# Redesigning an antibody Fv against ParE

The target was the plasmid stabilization system protein ParE from Parapedobacter: MSLEIHYTPKAKKSLQFLHAFITEKFGKRPADKFIREAEKTILLLKEQPYLFKKSELGEHIRLGLISRYTSFLYEVTNTRIILHFFWDNRQEPFYD

The starting binder was an antibody Fv: VH: EVQLVESGGGLVQPKGSLKLSCAASGFTFSDFPMNWVRQAPGKGLEWVARIFPKYENYVTYYADSVKDRFTISRDDSQSMLYLQMNNLKTEDTAMYYCVRDYDEYWGQGTSVTVSS VL: DIQMTQSPASLSASVGETVTITCRASGNIDLDLAWFQQKQGKSPQLLVYNADSLADGVPSRFSGSGSGTQYSLKINSLQPEDFGSYYCQHDDEERWTFGGGTKLEIK

Predicted structure:
């Protein structure tokens, strides 16, 4: 049974931010490739929701990989795959 | 503006050595993977080597044709890319291009001739 | 390792004609393909990336297409400045692979 994909507001914002970050730092080619790879991975999740391992951040939270640089957190419910947050490990750490 | 300027080419005998340099400017050199690509006279493009930045632990990759003879390296403090070529063969004769990853920026090339 | 087979190796065409150059990968490369133009005596220049995205400043008469293992570069209404050599390129995140090239000559 195929689950419905749901983006939280934070997931949408982080995805937009990542595209802008990669575009500004590395150019359009890697930024557009990131979006394409993200879409491919999310479609694969509809077929294999448990493909990626559980995260230490929560019992229902899983760590997904889009590429060698980019990752995301998601969870699987009975009816949905909920995408929570995307990030790139080349970003500077966020501090108060 | 991004600039890549190769130097160090020339005429060298077979089994000899040569070191190519590429001076980079106009961008944060330390952020980008860098490549060497070569083109023999009248022939197509051949990728030679790639080196990744510090955030990838400077990992390197080589074409099979040059593995164990060529060494790619970088000096991020000087914004310099290098190609050390050892045990040169006549088939290494080519124009050598310095290329920033994502393929948008190429240098003008430096010519290497290995005479038999 | 992925091999790229580019065809034709050479092509003669007149100004105003439409031409198509093809590139076949030995395995699925999932749109990770670029096209470069090289004019005689010059460095290559990027035309198309990610199979169908035009690089900045490239005229709209150029278009890329394809999926899986089969890709094409189409040039509509050839202009005198379009003659030169064309290369496809795949980046597998470790190595680059170029096609053998296509020399486009004026008829």

Binder residues are labelled HC (heavy chain) or LC (light chain) and numbered sequentially along each chain. Every structure and binding outcome here was predicted, and none was measured.

The site on ParE was largely basic. A helical stretch presented K25, K28, R29, K33, R36 and K40 around the nonpolar F26 and P30 and the acidic D32 and E37, while loops supplied R68, Y69, N89 and R90. Each round changed the working design, the best one so far.

## Round 1: HC D31S/F32W and LC Y49W

The predicted effect was strongly negative. In the starting design, HC D31 formed a salt bridge with target K25, HC F32 lay against target F26, and LC Y49 covered target K28, R29 and D32. The variant could not be placed reliably on ParE, so the loss could not be traced to any contact, and the changes were dropped.

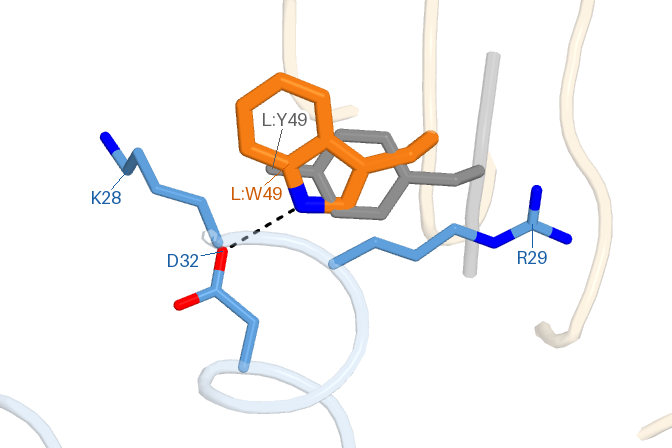
LC Y49W beside target K28, R29 and D32, with the old side chain gray, the new one orange and target residues blue. In every panel, a dashed line is a polar contact in that particular model; the text goes by what most predictions agree on, which may be fewer bonds.

## Round 2: HC D31F

This change was predicted to diminish binding sharply and was discarded. Phenylalanine removed the CDR-H1 charge that had paired with target K25. That suggests the salt bridge mattered, although the modelled complex was too uncertain to show what the ring did instead.

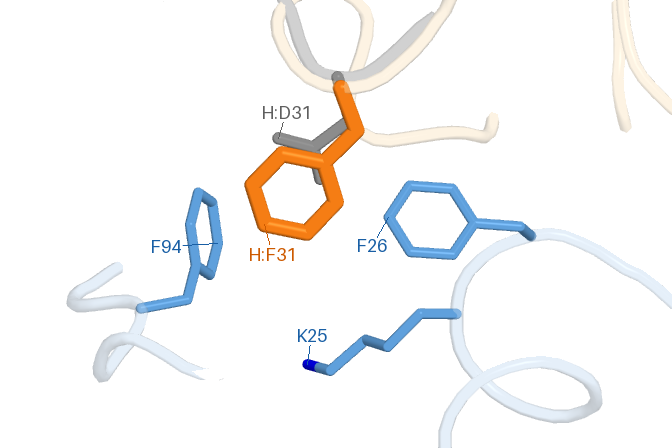
HC D31F with target K25, F26 and F94.

## Round 3: HC F32D

Here the predicted effect was negative, and HC F32 stayed. Its ring had rested on target F26, whereas aspartate found no stable partner, probably because a small charged group suits a nonpolar surface poorly. Elsewhere, HC D103 lost its salt bridge to target R29.

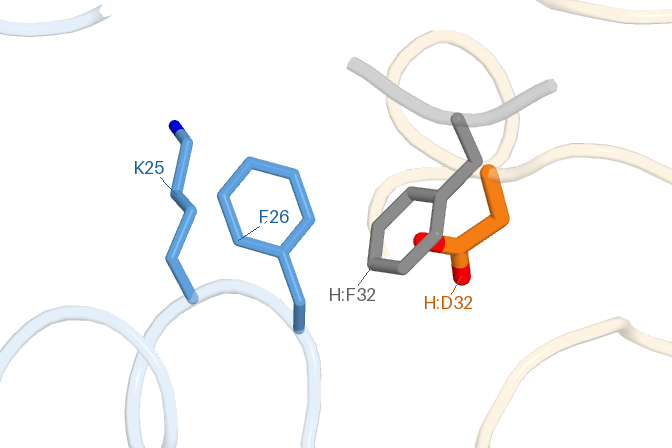
HC F32D near target K25 and F26.

## Round 4: HC Y55F/E56D

This CDR-H2 pair was predicted to boost binding and entered the working design. HC F55 kept tyrosine's contacts with target Y69 and R90 and also reached target N89. The shorter HC D56 still touched and hydrogen-bonded to target Y69, but lacked glutamate's salt bridge to target R68. The trimmed side chains may have fitted the loops more closely, though neither change was tested alone.

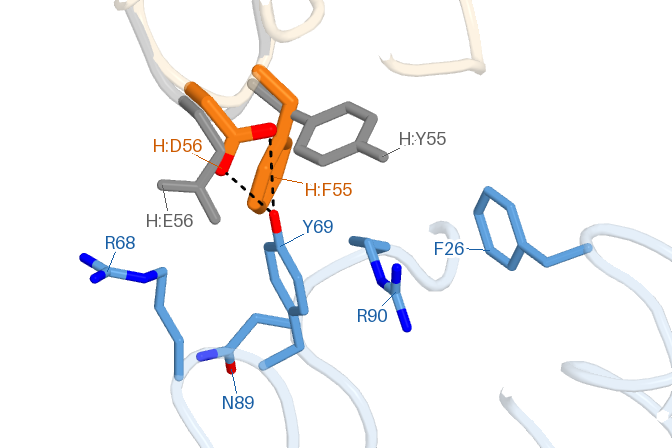
HC Y55F/E56D with target R68, Y69, N89 and R90.

## Round 5: HC F55H

The predicted effect was neutral. Histidine stayed against target Y69 and R90 and met target N89 with a hydrogen bond in place of packing. Either ring apparently served, and the working design kept HC F55.

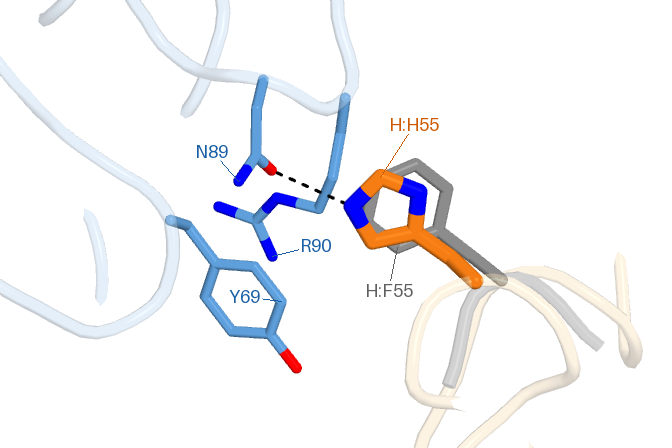
HC F55H among target Y69, N89 and R90.

## Round 6: HC D56Y and LC D91S

Together these had a strongly negative predicted effect and were set aside. HC Y56 touched target Y69 without aspartate's hydrogen bond, and LC S91 gave up faint contacts with target R29 and K33. HC F55 also left target Y69, and LC E93 lost its salt bridge to target K33. Removing acids near a basic surface may have unsettled the neighbouring contacts.

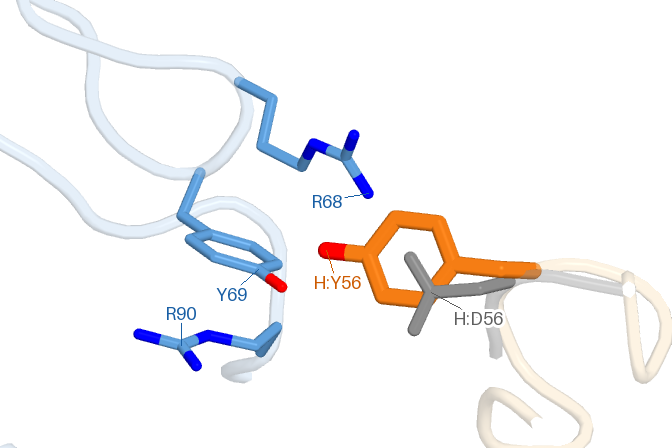
HC D56Y beside target R68, Y69 and R90.

## Round 7: HC F32W and LC L31D/Y49R

The combination was predicted to diminish binding and was not kept. HC W32 extended from target F26 to K25, and LC D31 touched target R36 as leucine had. LC R49 lost tyrosine's contacts with target D32 and brought a positive charge close to target K28. Repulsion is a plausible cause, but the other changes could have contributed.

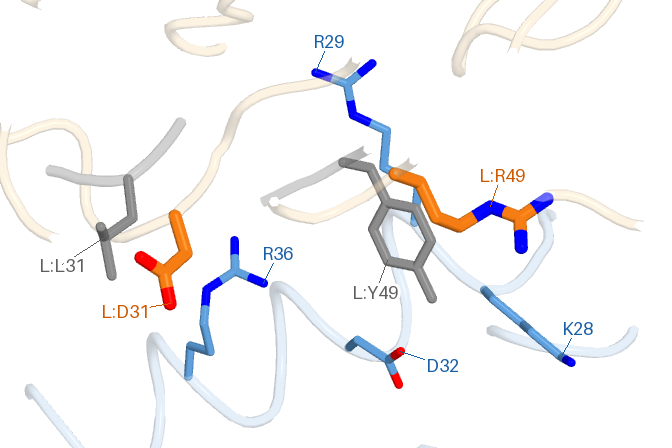
LC L31D/Y49R with target K28, R29, D32 and R36.

## Round 8: HC Y102I/E104W and LC Q89T

A large negative predicted effect ruled out this set. In CDR-H3, HC I102 retained contact with target F26 and P30 and made a backbone hydrogen bond to target R29. HC W104 leaned on that arginine, where glutamate had made no lasting contact. LC T89, however, lost glutamine's hydrogen bond to it. The added bulk may have been a poor substitute for that polar partner.

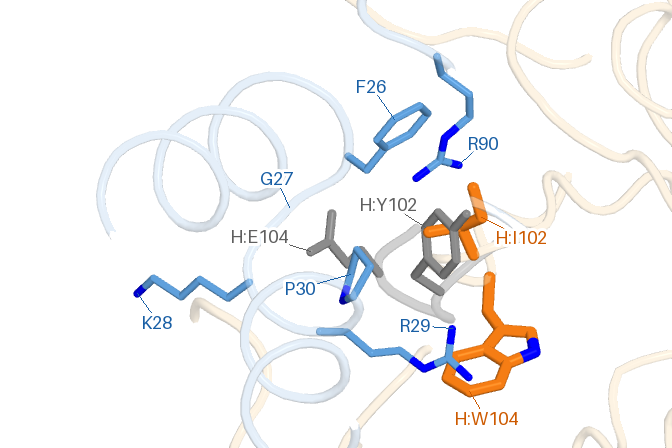
HC Y102I/E104W near target F26, R29 and P30.

## Round 9: LC L31M/E93N

Predicted binding stayed about level, so the working design stood. LC M31 lay against target R36 much as leucine had. In CDR-L3, LC N93 replaced the salt bridge to target K33 with a hydrogen bond and made a backbone hydrogen bond to target R68, perhaps an even trade.

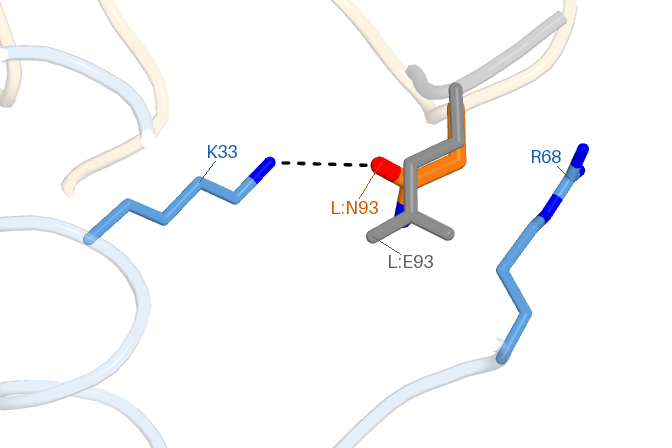
LC E93N with target K33 and R68.

## Round 10: HC F32V/D56H and LC N50R

These changes were predicted to diminish binding greatly, and none was retained. They removed the ring on target F26, the acid bonded to target Y69, and an asparagine that had bonded to the backbone of target R29 and touched K33. Arginine may have been unwelcome beside the basic helix, but no dependable structure emerged to show it.

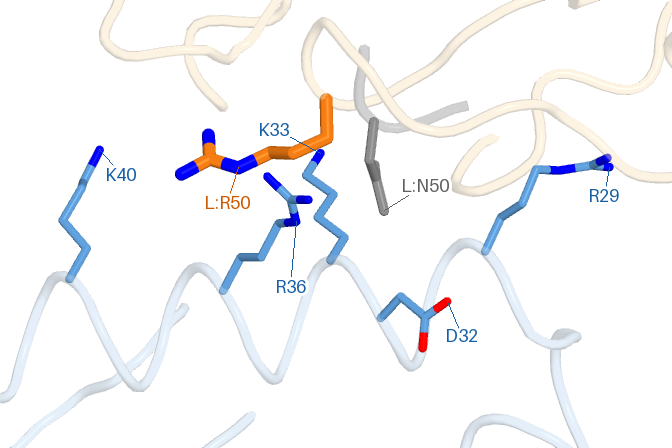
LC N50R with target R29, D32, K33 and R36.

## Round 11: LC L31I

The predicted effect of this CDR-L1 swap was negative, and leucine remained. Both side chains rested on target R36, so the contacts did not explain the difference.

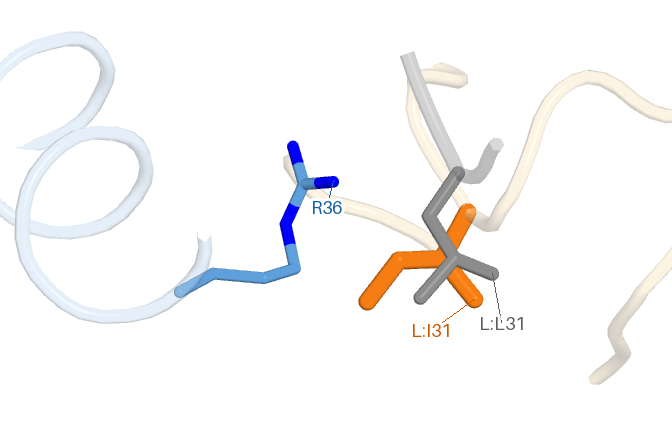
LC L31I beside target R36.

## Round 12: HC E104L and LC D91Y/E93W

This set left predicted binding essentially unchanged and was not adopted. HC L104 grazed target R29, LC Y91 met it more fully than aspartate had, and LC W93 exchanged the salt bridge to target K33 for packing against target R68 and Y69. Target R29 gained a salt bridge from HC D101 and a backbone hydrogen bond from HC Y102 but lost its bond to LC Q89, while LC Y49 let go of target D32. Gains and losses seemingly cancelled.

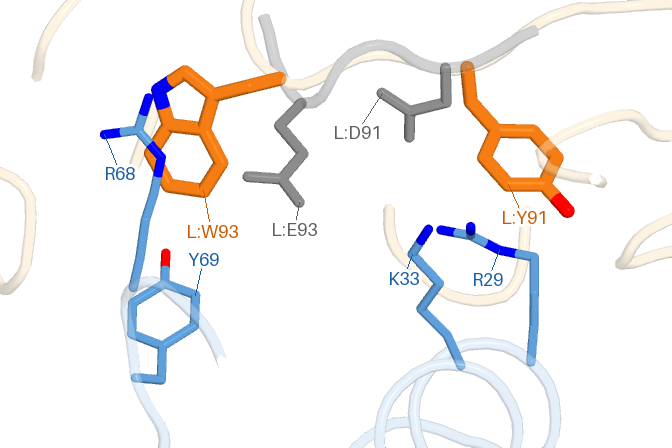
LC D91Y/E93W with target R29, K33, R68 and Y69.

## Round 13: HC F52W and LC Y49H/D52N

The predicted effect was positive, and all three changes joined the working design. HC F52 had only brushed target Y69, whereas the larger tryptophan lay against target R68 and Y69. At the framework position, LC H49 kept target K28 and R29 but released target D32. LC position 52 had no consistent target contact before or after, and LC E93 gained a salt bridge to target R68. Fuller coverage of the loop may have helped, although this round could not assign credit.

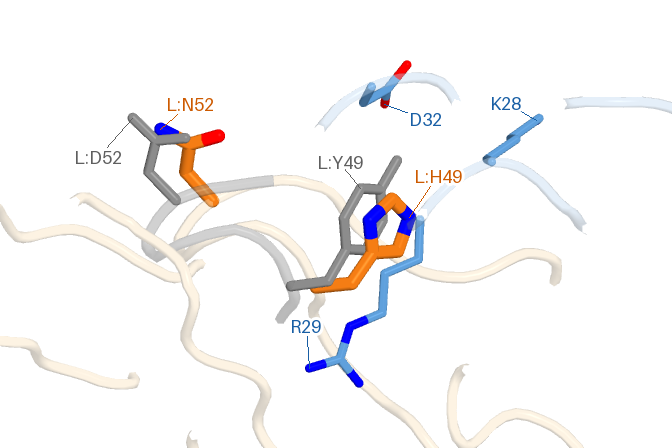
LC Y49H/D52N with target K28, R29 and D32.

## Round 14: LC H49Y

Restoring tyrosine was predicted to diminish binding, so LC H49 stayed. Tyrosine recovered its packing and hydrogen bond with target D32, while HC D31 stopped packing against target K25. This reversal isolated histidine as the preferred residue in this background, though the contacts offered no clear reason. An extra hydrogen bond did not guarantee a better prediction.

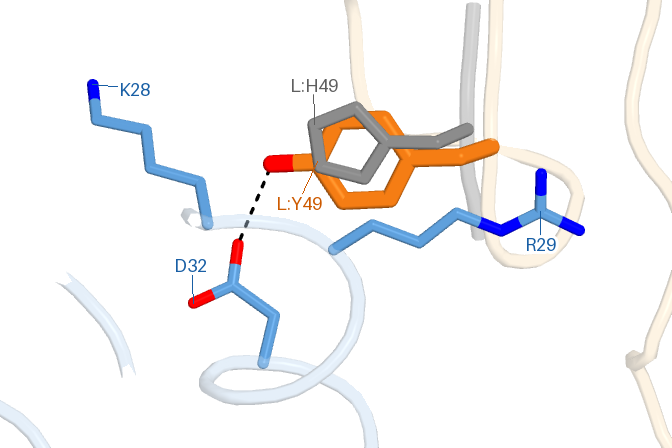
LC H49Y beside target K28, R29 and D32.

## Round 15: HC E104T

This CDR-H3 change was predicted to boost binding and was carried forward. Glutamate had held no stable contact, and threonine only skimmed target R29. Next door, however, HC D103 gained hydrogen bonds to the backbone of target K28 and R29, and HC D31 shifted its packing from target K25 to F26. The benefit was probably indirect, with threonine letting the loop settle against the helix.

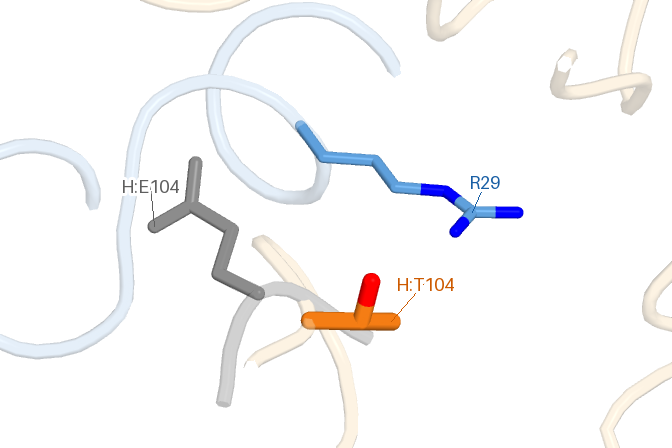
HC E104T near target R29.

## Round 16: HC D56P/D103T and LC L31F

The predicted effect was strongly negative, and the changes were rejected. By now HC D56 had a salt bridge to target R68 as well as its hydrogen bond to target Y69, and proline's side chain could supply neither. HC D103 had touched target G27 and held the adjacent backbone, while LC L31 had rested on target R36. With no trustworthy placement for the variant, the cause remained unresolved.

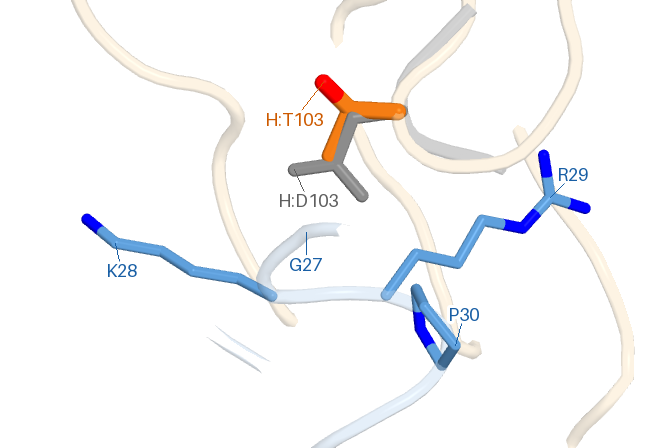
HC D103T, laid onto the earlier design's pose, with target G27, K28, R29 and P30.

## The final design

The best design overall came from round 15: VH: EVQLVESGGGLVQPKGSLKLSCAASGFTFSDFPMNWVRQAPGKGLEWVARIWPKFDNYVTYYADSVKDRFTISRDDSQSMLYLQMNNLKTEDTAMYYCVRDYDTYWGQGTSVTVSS VL: DIQMTQSPASLSASVGETVTITCRASGNIDLDLAWFQQKQGKSPQLLVHNANSLADGVPSRFSGSGSGTQYSLKINSLQPEDFGSYYCQHDDEERWTFGGGTKLEIK

It carried HC F52W/Y55F/E56D/E104T and LC Y49H/D52N, which together were predicted to boost binding greatly over the start. Its interface was modelled with confidence.

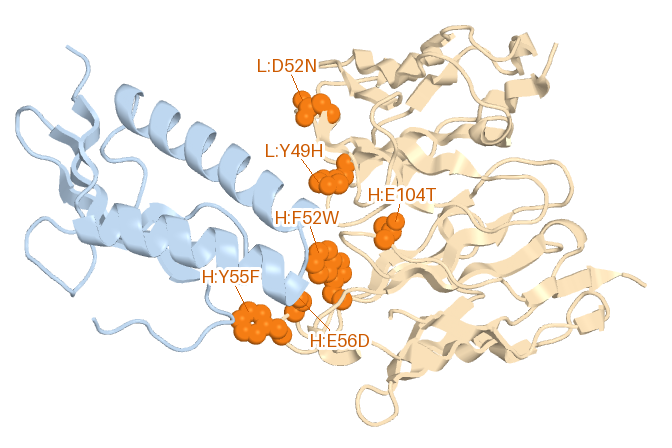
The final complex, with ParE pale blue, the binder pale orange and side chains that differ from the start as orange spheres.

## What ParE wants from a binder

The predictions favored acids facing the site's basic residues: HC D31 at target K25, LC D56 at target K28, LC D32 at target K33 and R36, LC D30 at target K40, and HC D56 and LC E93 at target R68. Around target R29 they favored polar partners, with HC D103, LC N50 and LC Q89 supplying hydrogen bonds. Acid was not preferred everywhere, since threonine outperformed glutamate at HC 104.

Rings carried much of the modelled packing. HC F32 and HC Y102 covered target F26, HC W52 met target R68, and phenylalanine or histidine at HC 55 suited target Y69, N89 and R90. Histidine was favored over tyrosine at LC 49, and leucine over isoleucine at LC 31.

The predictions argued against replacing HC D31 with a nonpolar ring or HC F32 with an acid. Less directly, because those changes came in combinations, they also discouraged removing the acid at HC 56 or placing arginine at LC 49 or LC 50, beside the basic helix.